Student: The target is UPF0102 protein BFN03_05655, from Rhodococcus.

Target sequence: MAARYLTEAGMEIIDRNWRSRYGEVDLIAVEGDWLVFIEVKTRRGLRFGTPAEAVTFSKQRRIRLLAVEWLRDCGRHWSRVRFDVVAIVVGHGPRPQIEHVRDAF

Starting binder: RFFEFRFEEEFRSEGNARIIVRLLVQLIKGYGDDDDDDFIEEIFGGNPYLRRLYEAAARYFRQ

Structure prediction before any mutation:
Amino acid sequence: MAARYLTEAGMEIIDRNWRSRYGEVDLIAVEGDWLVFIEVKTRRGLRFGTPAEAVTFSKQRRIRLLAVEWLRDCGRHWSRVRFDVVAIVVGHGPRPQIEHVRDAF
Amino acid sequence: RFFEFRFEEEFRSEGNARIIVRLLVQLIKGYGDDDDDDFIEEIFGGNPYLRRLYEAAARYFRQ
């Protein structure tokens, strides 16, 4: 769902649900020269305030640390890293609403 | 260059060492006197390699 949306937008998904004992990253992708770490948030039918709620400060720090861990073990060279949020709102008809916030944090 | 030299010994790729330093700088900039040192210890205490990298970056950018 999120992965298909991002692929259609021109991103290459290179890892999914990457886990370590310190946490998990939902999607890891490539867009041009960017290595992109993606947090996927799902909301059911609610429209209060924001469809793409901000990732908590604590979660942002954790994702950055997980990115360091992933890059340490990675066999490929990267010069640019970005953190995105994909918000999915479901429960209002057959089509989920998807919002992709590039460089969200 | 001392900081980068040590990173070459600790990393698989020189280019990834540079991006890792950038990420560590972003973490340090978010770190303050009010930051929860217990969170830092939880994350790094189980991975001494990451603790060494964080401490090295902190020394570099705070001096």
């Amino acid at each position: 769902m999120a992965a298909r949306y991002l692929t259609e937008a021109g991103m290459e998904i290179i890892d999914r649900n990457w886990r370590s004992r310190y946490g998990e990253v939902d999607l890891i992708a490539v867009e041009g020269d960017w290595l992109v770490f993606i947090e996927v948030k799902t909301r059911r039918g609610l429209r209060f305030g924001t469809p793409a709620e901000a990732v908590t400060f604590s979660k942002q720090r954790r994702i950055r640390l997980l990115a360091v861990e992933w890059l340490r073990d990675c066999g490929r060279h990267w010069s640019r890293v970005r953190f995105d949020v994909v918000a999915i709102v479901v429960g209002h008809g057959p089509r989920p609403q998807i919002e992709h916030v590039r460089d969200a944090f | 260059r001392f900081f980068e030299f040590r990173f070459e010994e600790e990393f698989r790729s020189e280019g990834n060492a540079r991006i890792i330093v950038r990420l560590l700088v972003q973490l340090i900039k978010g770190y303050g006197d009010d930051d929860d040192d217990d969170f830092i210890e939880e994350i790094f205490g189980g991975n001494p390699y990451l603790r060494r990298l964080y401490e090295a970056a902190a020394r570099y950018f705070r001096q």

Tutor: Every structure and outcome here is a computed prediction, with no assay behind it.

Student: What does G to L at position 30 of the binder do?

Tutor: G30 is in the second helix, with no contacts to assign because the starting binder cannot be placed reliably. The mutation is predicted to strengthen binding, and this design becomes the running best. L30 only grazes target R64, so the gain may come from leucine steadying the helix.

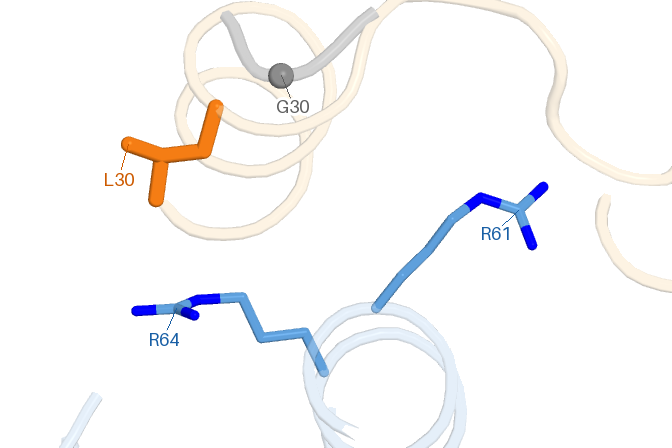
G to L at position 30 near target R61 and R64, with the old side chain gray, the new one orange and target residues blue. Dashes in these pictures mark polar contacts in a single prediction; a bond that most other predictions lack is treated as absent in the text.

Student: And L to D at position 23?

Tutor: L23, in the same helix, rests against target V68 and F83. Predicted binding is weaker, and the binder's placement becomes uncertain. A charged carboxylate probably suits this hydrophobic patch poorly.

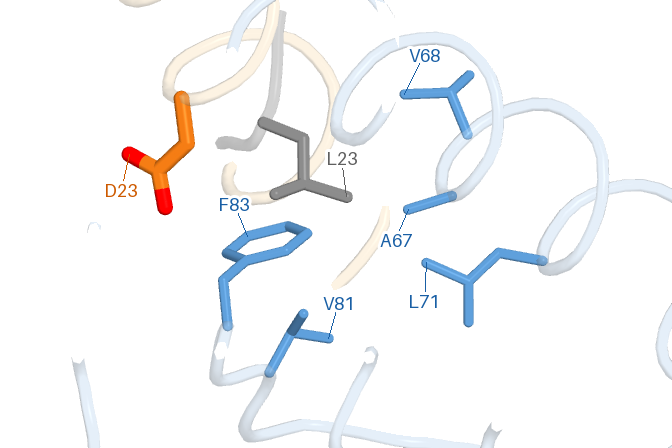
L to D at position 23, overlaid on the earlier pose, with target V68, V81 and F83.

Student: What about I to S at position 20, F to M at 39 and E to Q at 42?

Tutor: I20 touches target L71 and R72. In the third helix, F39 lies against target Y22 and L65, while E42 forms a salt bridge with target R21, touches and hydrogen-bonds to Y22, and has a backbone hydrogen bond with R72. This is a much poorer predicted binder, with no dependable placement. Losing hydrophobic bulk or the charge could each contribute.

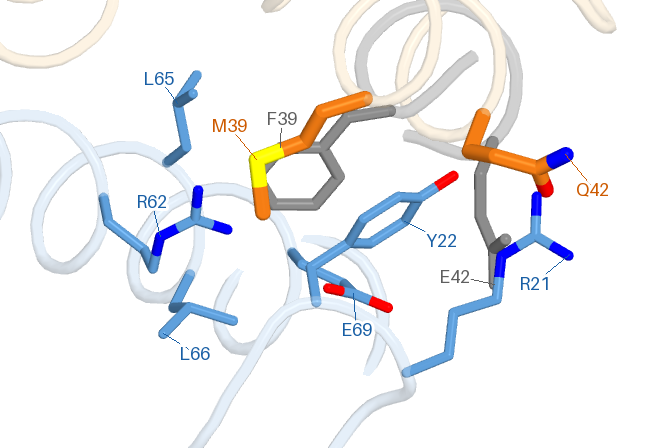
F to M at position 39 and E to Q at 42, with target R21, Y22 and L65.

Student: How does L to F at position 27 fare?

Tutor: L27, in the second helix, sits against target R61, R64 and L65. Predicted binding is about the same, so the running best stays. F27 keeps R61 and L65 but leaves R64, which also loses its hydrogen bond to binder Y31. Binder L23 and L30 settle against target V81 and R64 respectively, perhaps compensating.

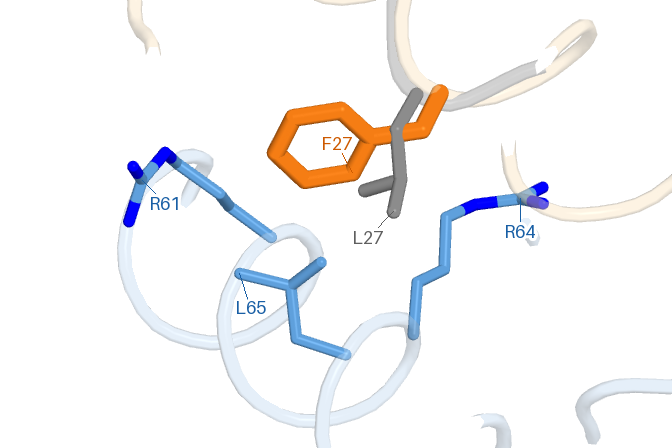
L to F at position 27, with target R61, R64 and L65.

Student: Suppose we change E to N at position 42 and F to N at 44.

Tutor: E42 holds target R21 and Y22, while F44 just brushes target R72. The pair is predicted to weaken binding, and no clear binding arrangement emerges. Asparagine is shorter than glutamate and cannot form the salt bridge, though losing F44 might also disturb the binder's fold.

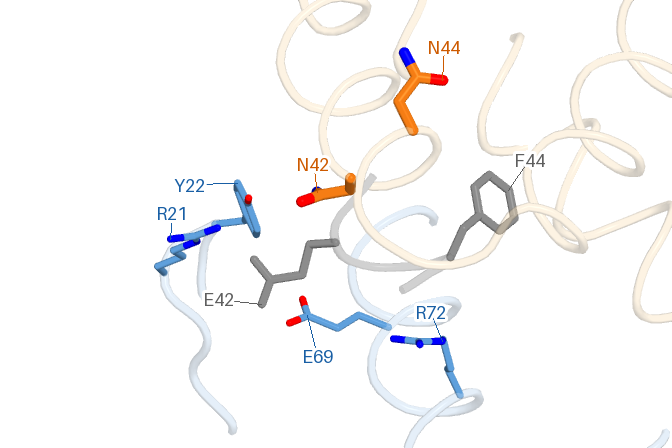
E to N at position 42 and F to N at 44, overlaid on the earlier pose, with target R21, Y22 and R72.

Student: What of L to I at position 23 with F to D at 39?

Tutor: L23 meets target V68 and F83, and F39 meets target Y22 and L65. Predicted binding is essentially unchanged, and neither mutation is kept. I23 contacts target R64, V68 and V81, and D39 forms salt bridges with target R61 and R62. However, binder E42 loses its salt bridge and hydrogen bonds, so the gains and losses may cancel.

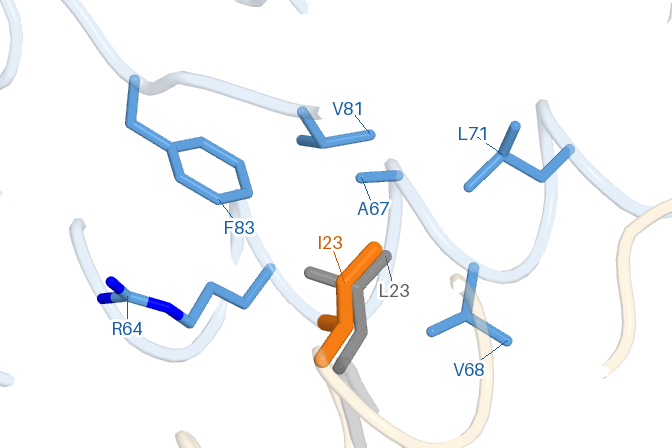
L to I at position 23, with target R64, V68, V81 and F83.

Student: And G to I at position 15, L to I at 27 and F to I at 39?

Tutor: G15, in a loop, skims target H77. L27 touches target R61, R64 and L65, and F39 touches Y22 and L65. This design is predicted to bind much more tightly and becomes the running best. I15 lies against target R76 and H77, I27 keeps the same partners, and I39 adds L66. Binder E14 gains a salt bridge with target R72, and binder D38 reaches target Y22. Broader hydrophobic contact plausibly helps, but no single mutation can take the credit.

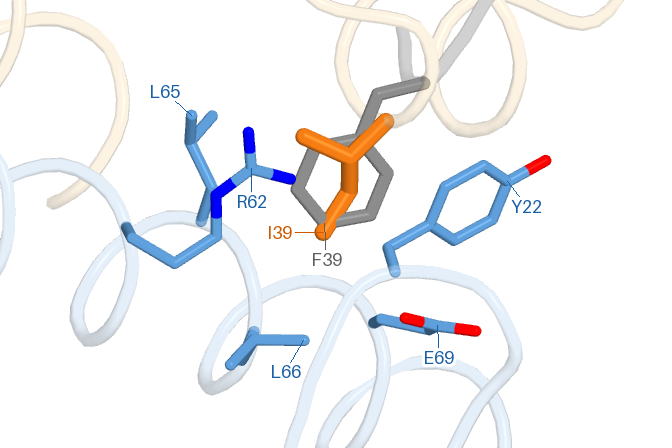
F to I at position 39, with target Y22, L65 and L66.

Student: What happens with D to E at position 36?

Tutor: D36, in the third helix, has no lasting contact with the target. The design is predicted to bind more weakly. E36 has none either, so the contacts do not explain the result.

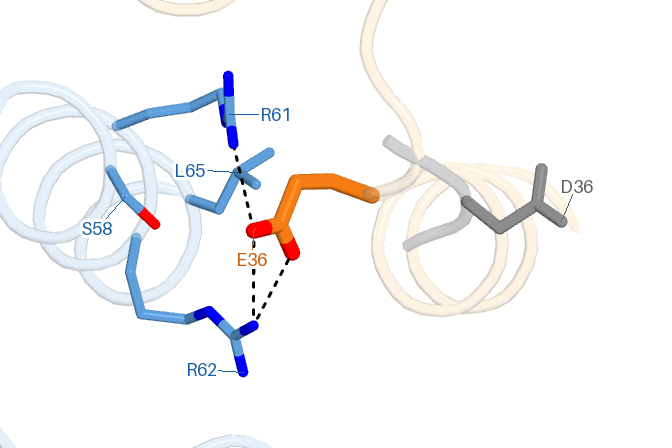
D to E at position 36, with target R61, R62 and L65.

Student: How about L to K at position 23 and Y to W at 54?

Tutor: L23 covers target V68 and F83, and Y54, in the fourth helix, hydrogen-bonds to target R61. Predicted binding is far weaker, and the binder has no reliable position. Lysine, like aspartate, brings charge to a hydrophobic patch, but the bulkier tryptophan may share the blame.

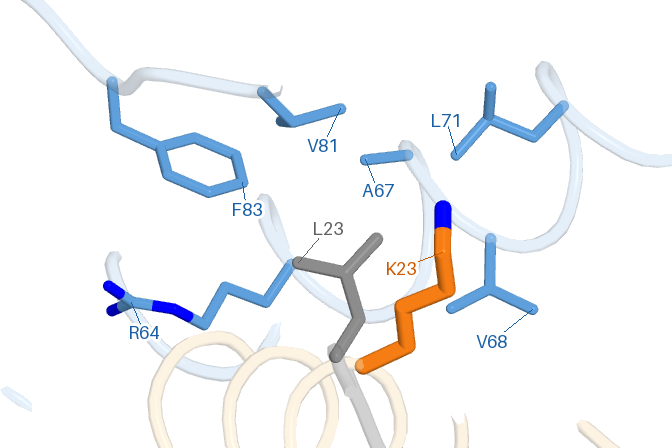
L to K at position 23, overlaid on the earlier pose, with target V68, V81 and F83.

Student: What do Y to G at position 31 and G to I at 32 do?

Tutor: Both are in the loop after the second helix. Y31 lies against target F57, Q60 and R61 and hydrogen-bonds to Q60 and R64, while G32 grazes R61. The result is a better predicted binder and the new running best. G31 makes a backbone hydrogen bond with target R61, and I32 has no persistent contact. Binder L30 now nestles against target Q60, R61 and R64, so removing the ring may give it room. The gain comes despite binder Y54 losing its hydrogen bond to target R61.

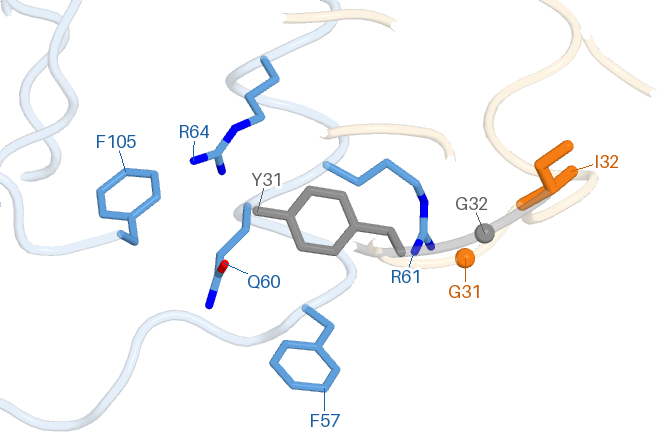
Y to G at position 31 and G to I at 32, with target F57, Q60, R61 and R64.

Student: And F to S at position 2 with D to T at 33?

Tutor: F2, near the binder's N-terminus, makes no stable contact with the target. D33, in the loop, touches target R61 and forms a salt bridge with it. These mutations are predicted to strengthen binding and join the running best. S2 stays clear of the target, and T33 still touches R61 without the salt bridge. Those contacts offer no obvious reason for the gain.

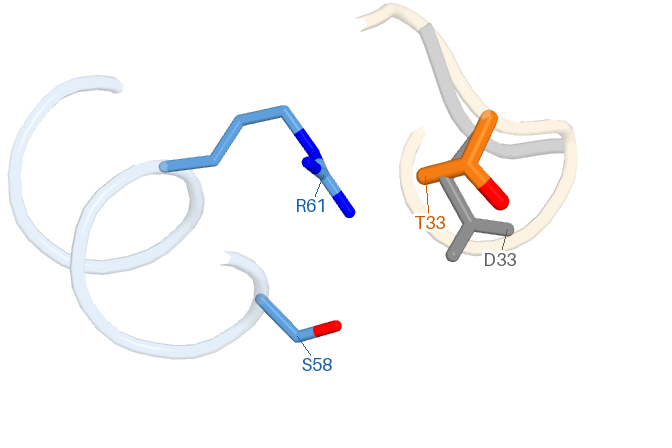
D to T at position 33, with target S58 and R61.

Student: What about I to Q at position 15, L to A at 23 and L to R at 30?

Tutor: I15 rests on target R76 and H77, L23 on V68 and F83, and L30 by now on F57, Q60, R61 and R64. The design is predicted to bind far more weakly. Q15 keeps its partners and adds target G75, but A23 hardly reaches V68. R30 touches target F57 and hydrogen-bonds to Q60, yet puts positive charge beside R64. Binder E14 also loses target R72. Reduced hydrophobic contact and charge repulsion are both plausible causes.

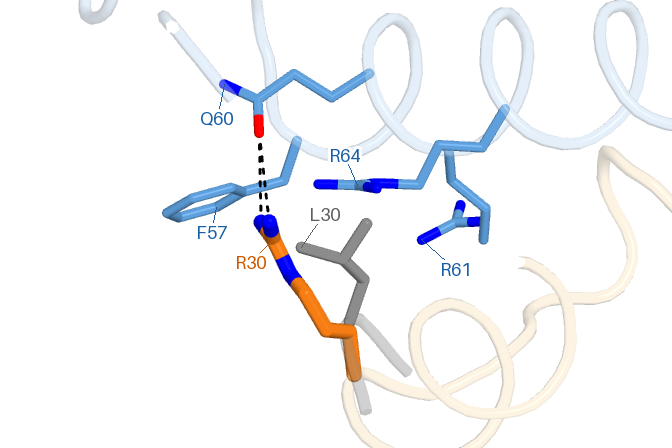
L to R at position 30, with target F57, Q60, R61 and R64.

Student: How does D to E at position 36 fare with R to A at 52?

Tutor: In the present running best, D36 forms salt bridges with target R61 and R62 and touches L65. R52, in the fourth helix, has no consistent target contact. Predicted binding is much weaker. E36 keeps the salt bridges but leaves L65, and A52 still has no partner. Binder E14 loses target R72 and binder T33 loses R61, suggesting that the longer acid may shift the binder, although A52 could matter too.

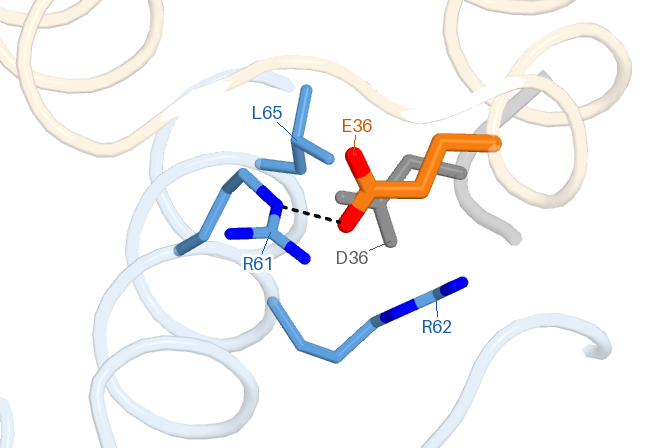
D to E at position 36, with target R61, R62 and L65.

Student: And D to E at position 36 with I to G at 40?

Tutor: D36 engages target R61, R62 and L65, and I40, a helical turn away, also touches L65. This is a far poorer predicted binder. E36 retains only the R61 salt bridge, and G40 loses hold of the target. Binder T33, D35 and D38 lose contacts too. Glycine removes hydrophobic surface and may loosen the helix, adding to any cost from E36.

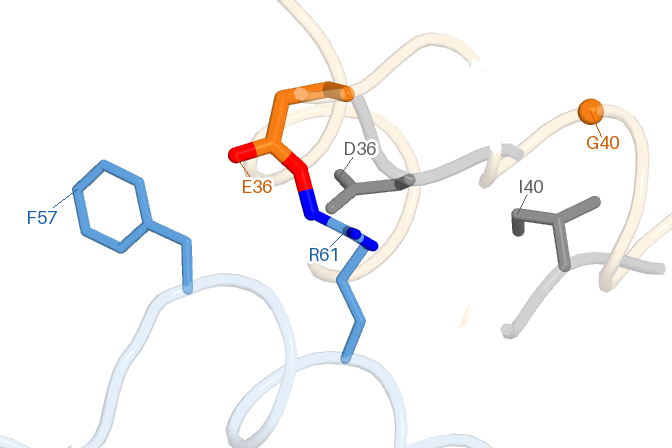
D to E at position 36 and I to G at 40, with the earlier binder overlaid on the new pose, near target F57 and R61.

Student: What about D to P at position 34 with D to E at 36?

Tutor: D34, early in the third helix, has no regular target partner, while D36 holds target R61, R62 and L65. The pair is predicted to weaken binding sharply. P34 gains no partner and E36 keeps its contacts, but binder T33, D35 and D38 lose contacts with target R61, R62 and Y22 respectively. Proline may reshape this stretch. Still, every design with E36 does worse, even when it is the only mutation, suggesting that the shorter acid fits better.

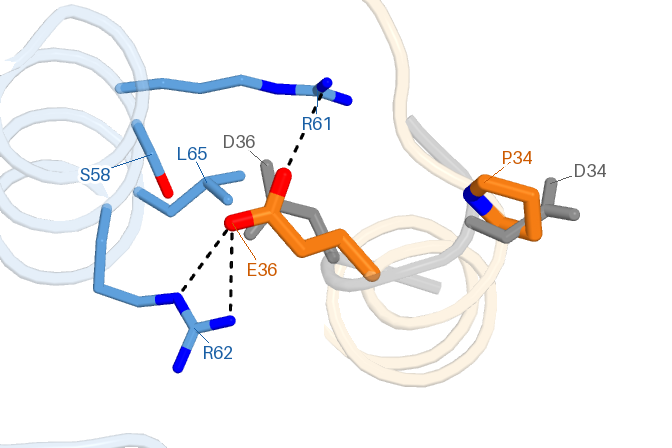
D to P at position 34 and D to E at 36, with target R61, R62 and L65.

Student: What does E to Y at position 42 do?

Tutor: E42 forms a salt bridge with target R21, and touches and hydrogen-bonds to target Y22. Predicted binding is much weaker. Y42 still touches Y22 and gains hydrogen bonds with target E69 and, through the backbone, R72. But the R21 salt bridge is gone, and binder E14 and R22 lose their links to target R72 and S79. The acid probably helps position the binder, consistent with the setbacks in the designs carrying Q42 or N42.

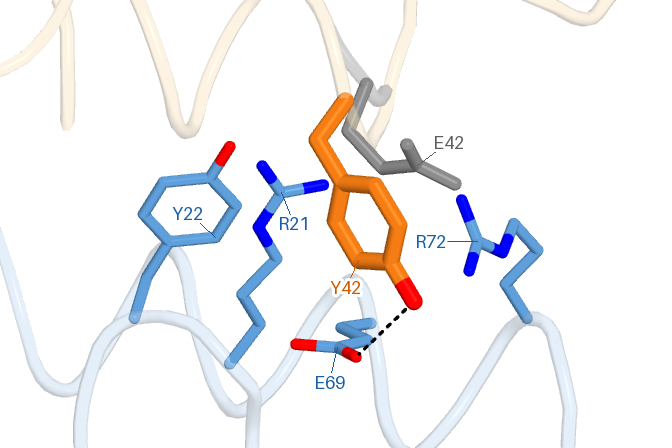
E to Y at position 42, with target R21, Y22, E69 and R72.

Student: Which design is best overall?

Tutor: It is the running best formed by F to S at position 2 and D to T at 33, which also carries I15, I27, L30, G31, I32 and I39. It is predicted to bind far more tightly than the start, with a confidently modelled interface.

Final binder: RSFEFRFEEEFRSEINARIIVRLLVQIIKLGITDDDDDIIEEIFGGNPYLRRLYEAAARYFRQ

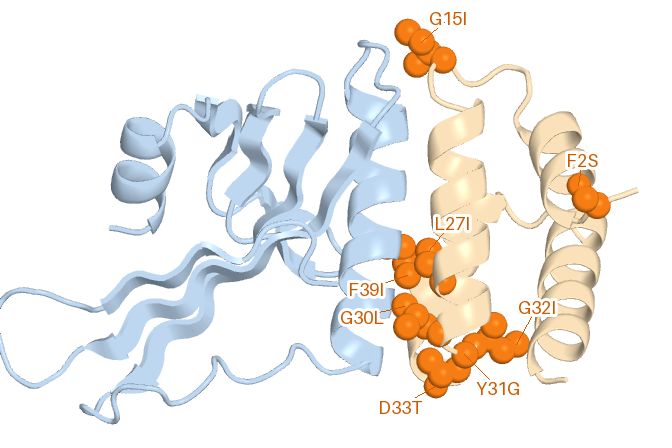
The final complex, with the target pale blue, the binder pale orange and side chains that differ from the start as orange spheres.

Student: So what does this target want from a binder?

Tutor: The predictions favor hydrophobic side chains along the target helix running from F57 to C74 and the adjacent strand. Binder I19, I20 and L23 cover the patch of target V68, L71, V81 and F83. Binder I27 and L30 lie against target R61 and R64, while I39 and I40 meet L65. At the edge, binder I15 rests on target R76 and H77, and N16 hydrogen-bonds to the nearby target backbone.

They also favor well-placed acids facing the target's arginines: binder E14 for R72, D36 for R61 and R62, D38 for R62, and E42 for R21. Not every salt bridge is needed, as the best design drops the one at binder position 33.

On the binder, the predictions argue against charge at 23, glutamate at 36 and giving up the acid at 42. Alanine at 23, arginine at 30 and glycine at 40 also look unfavorable, though each appears only alongside other mutations.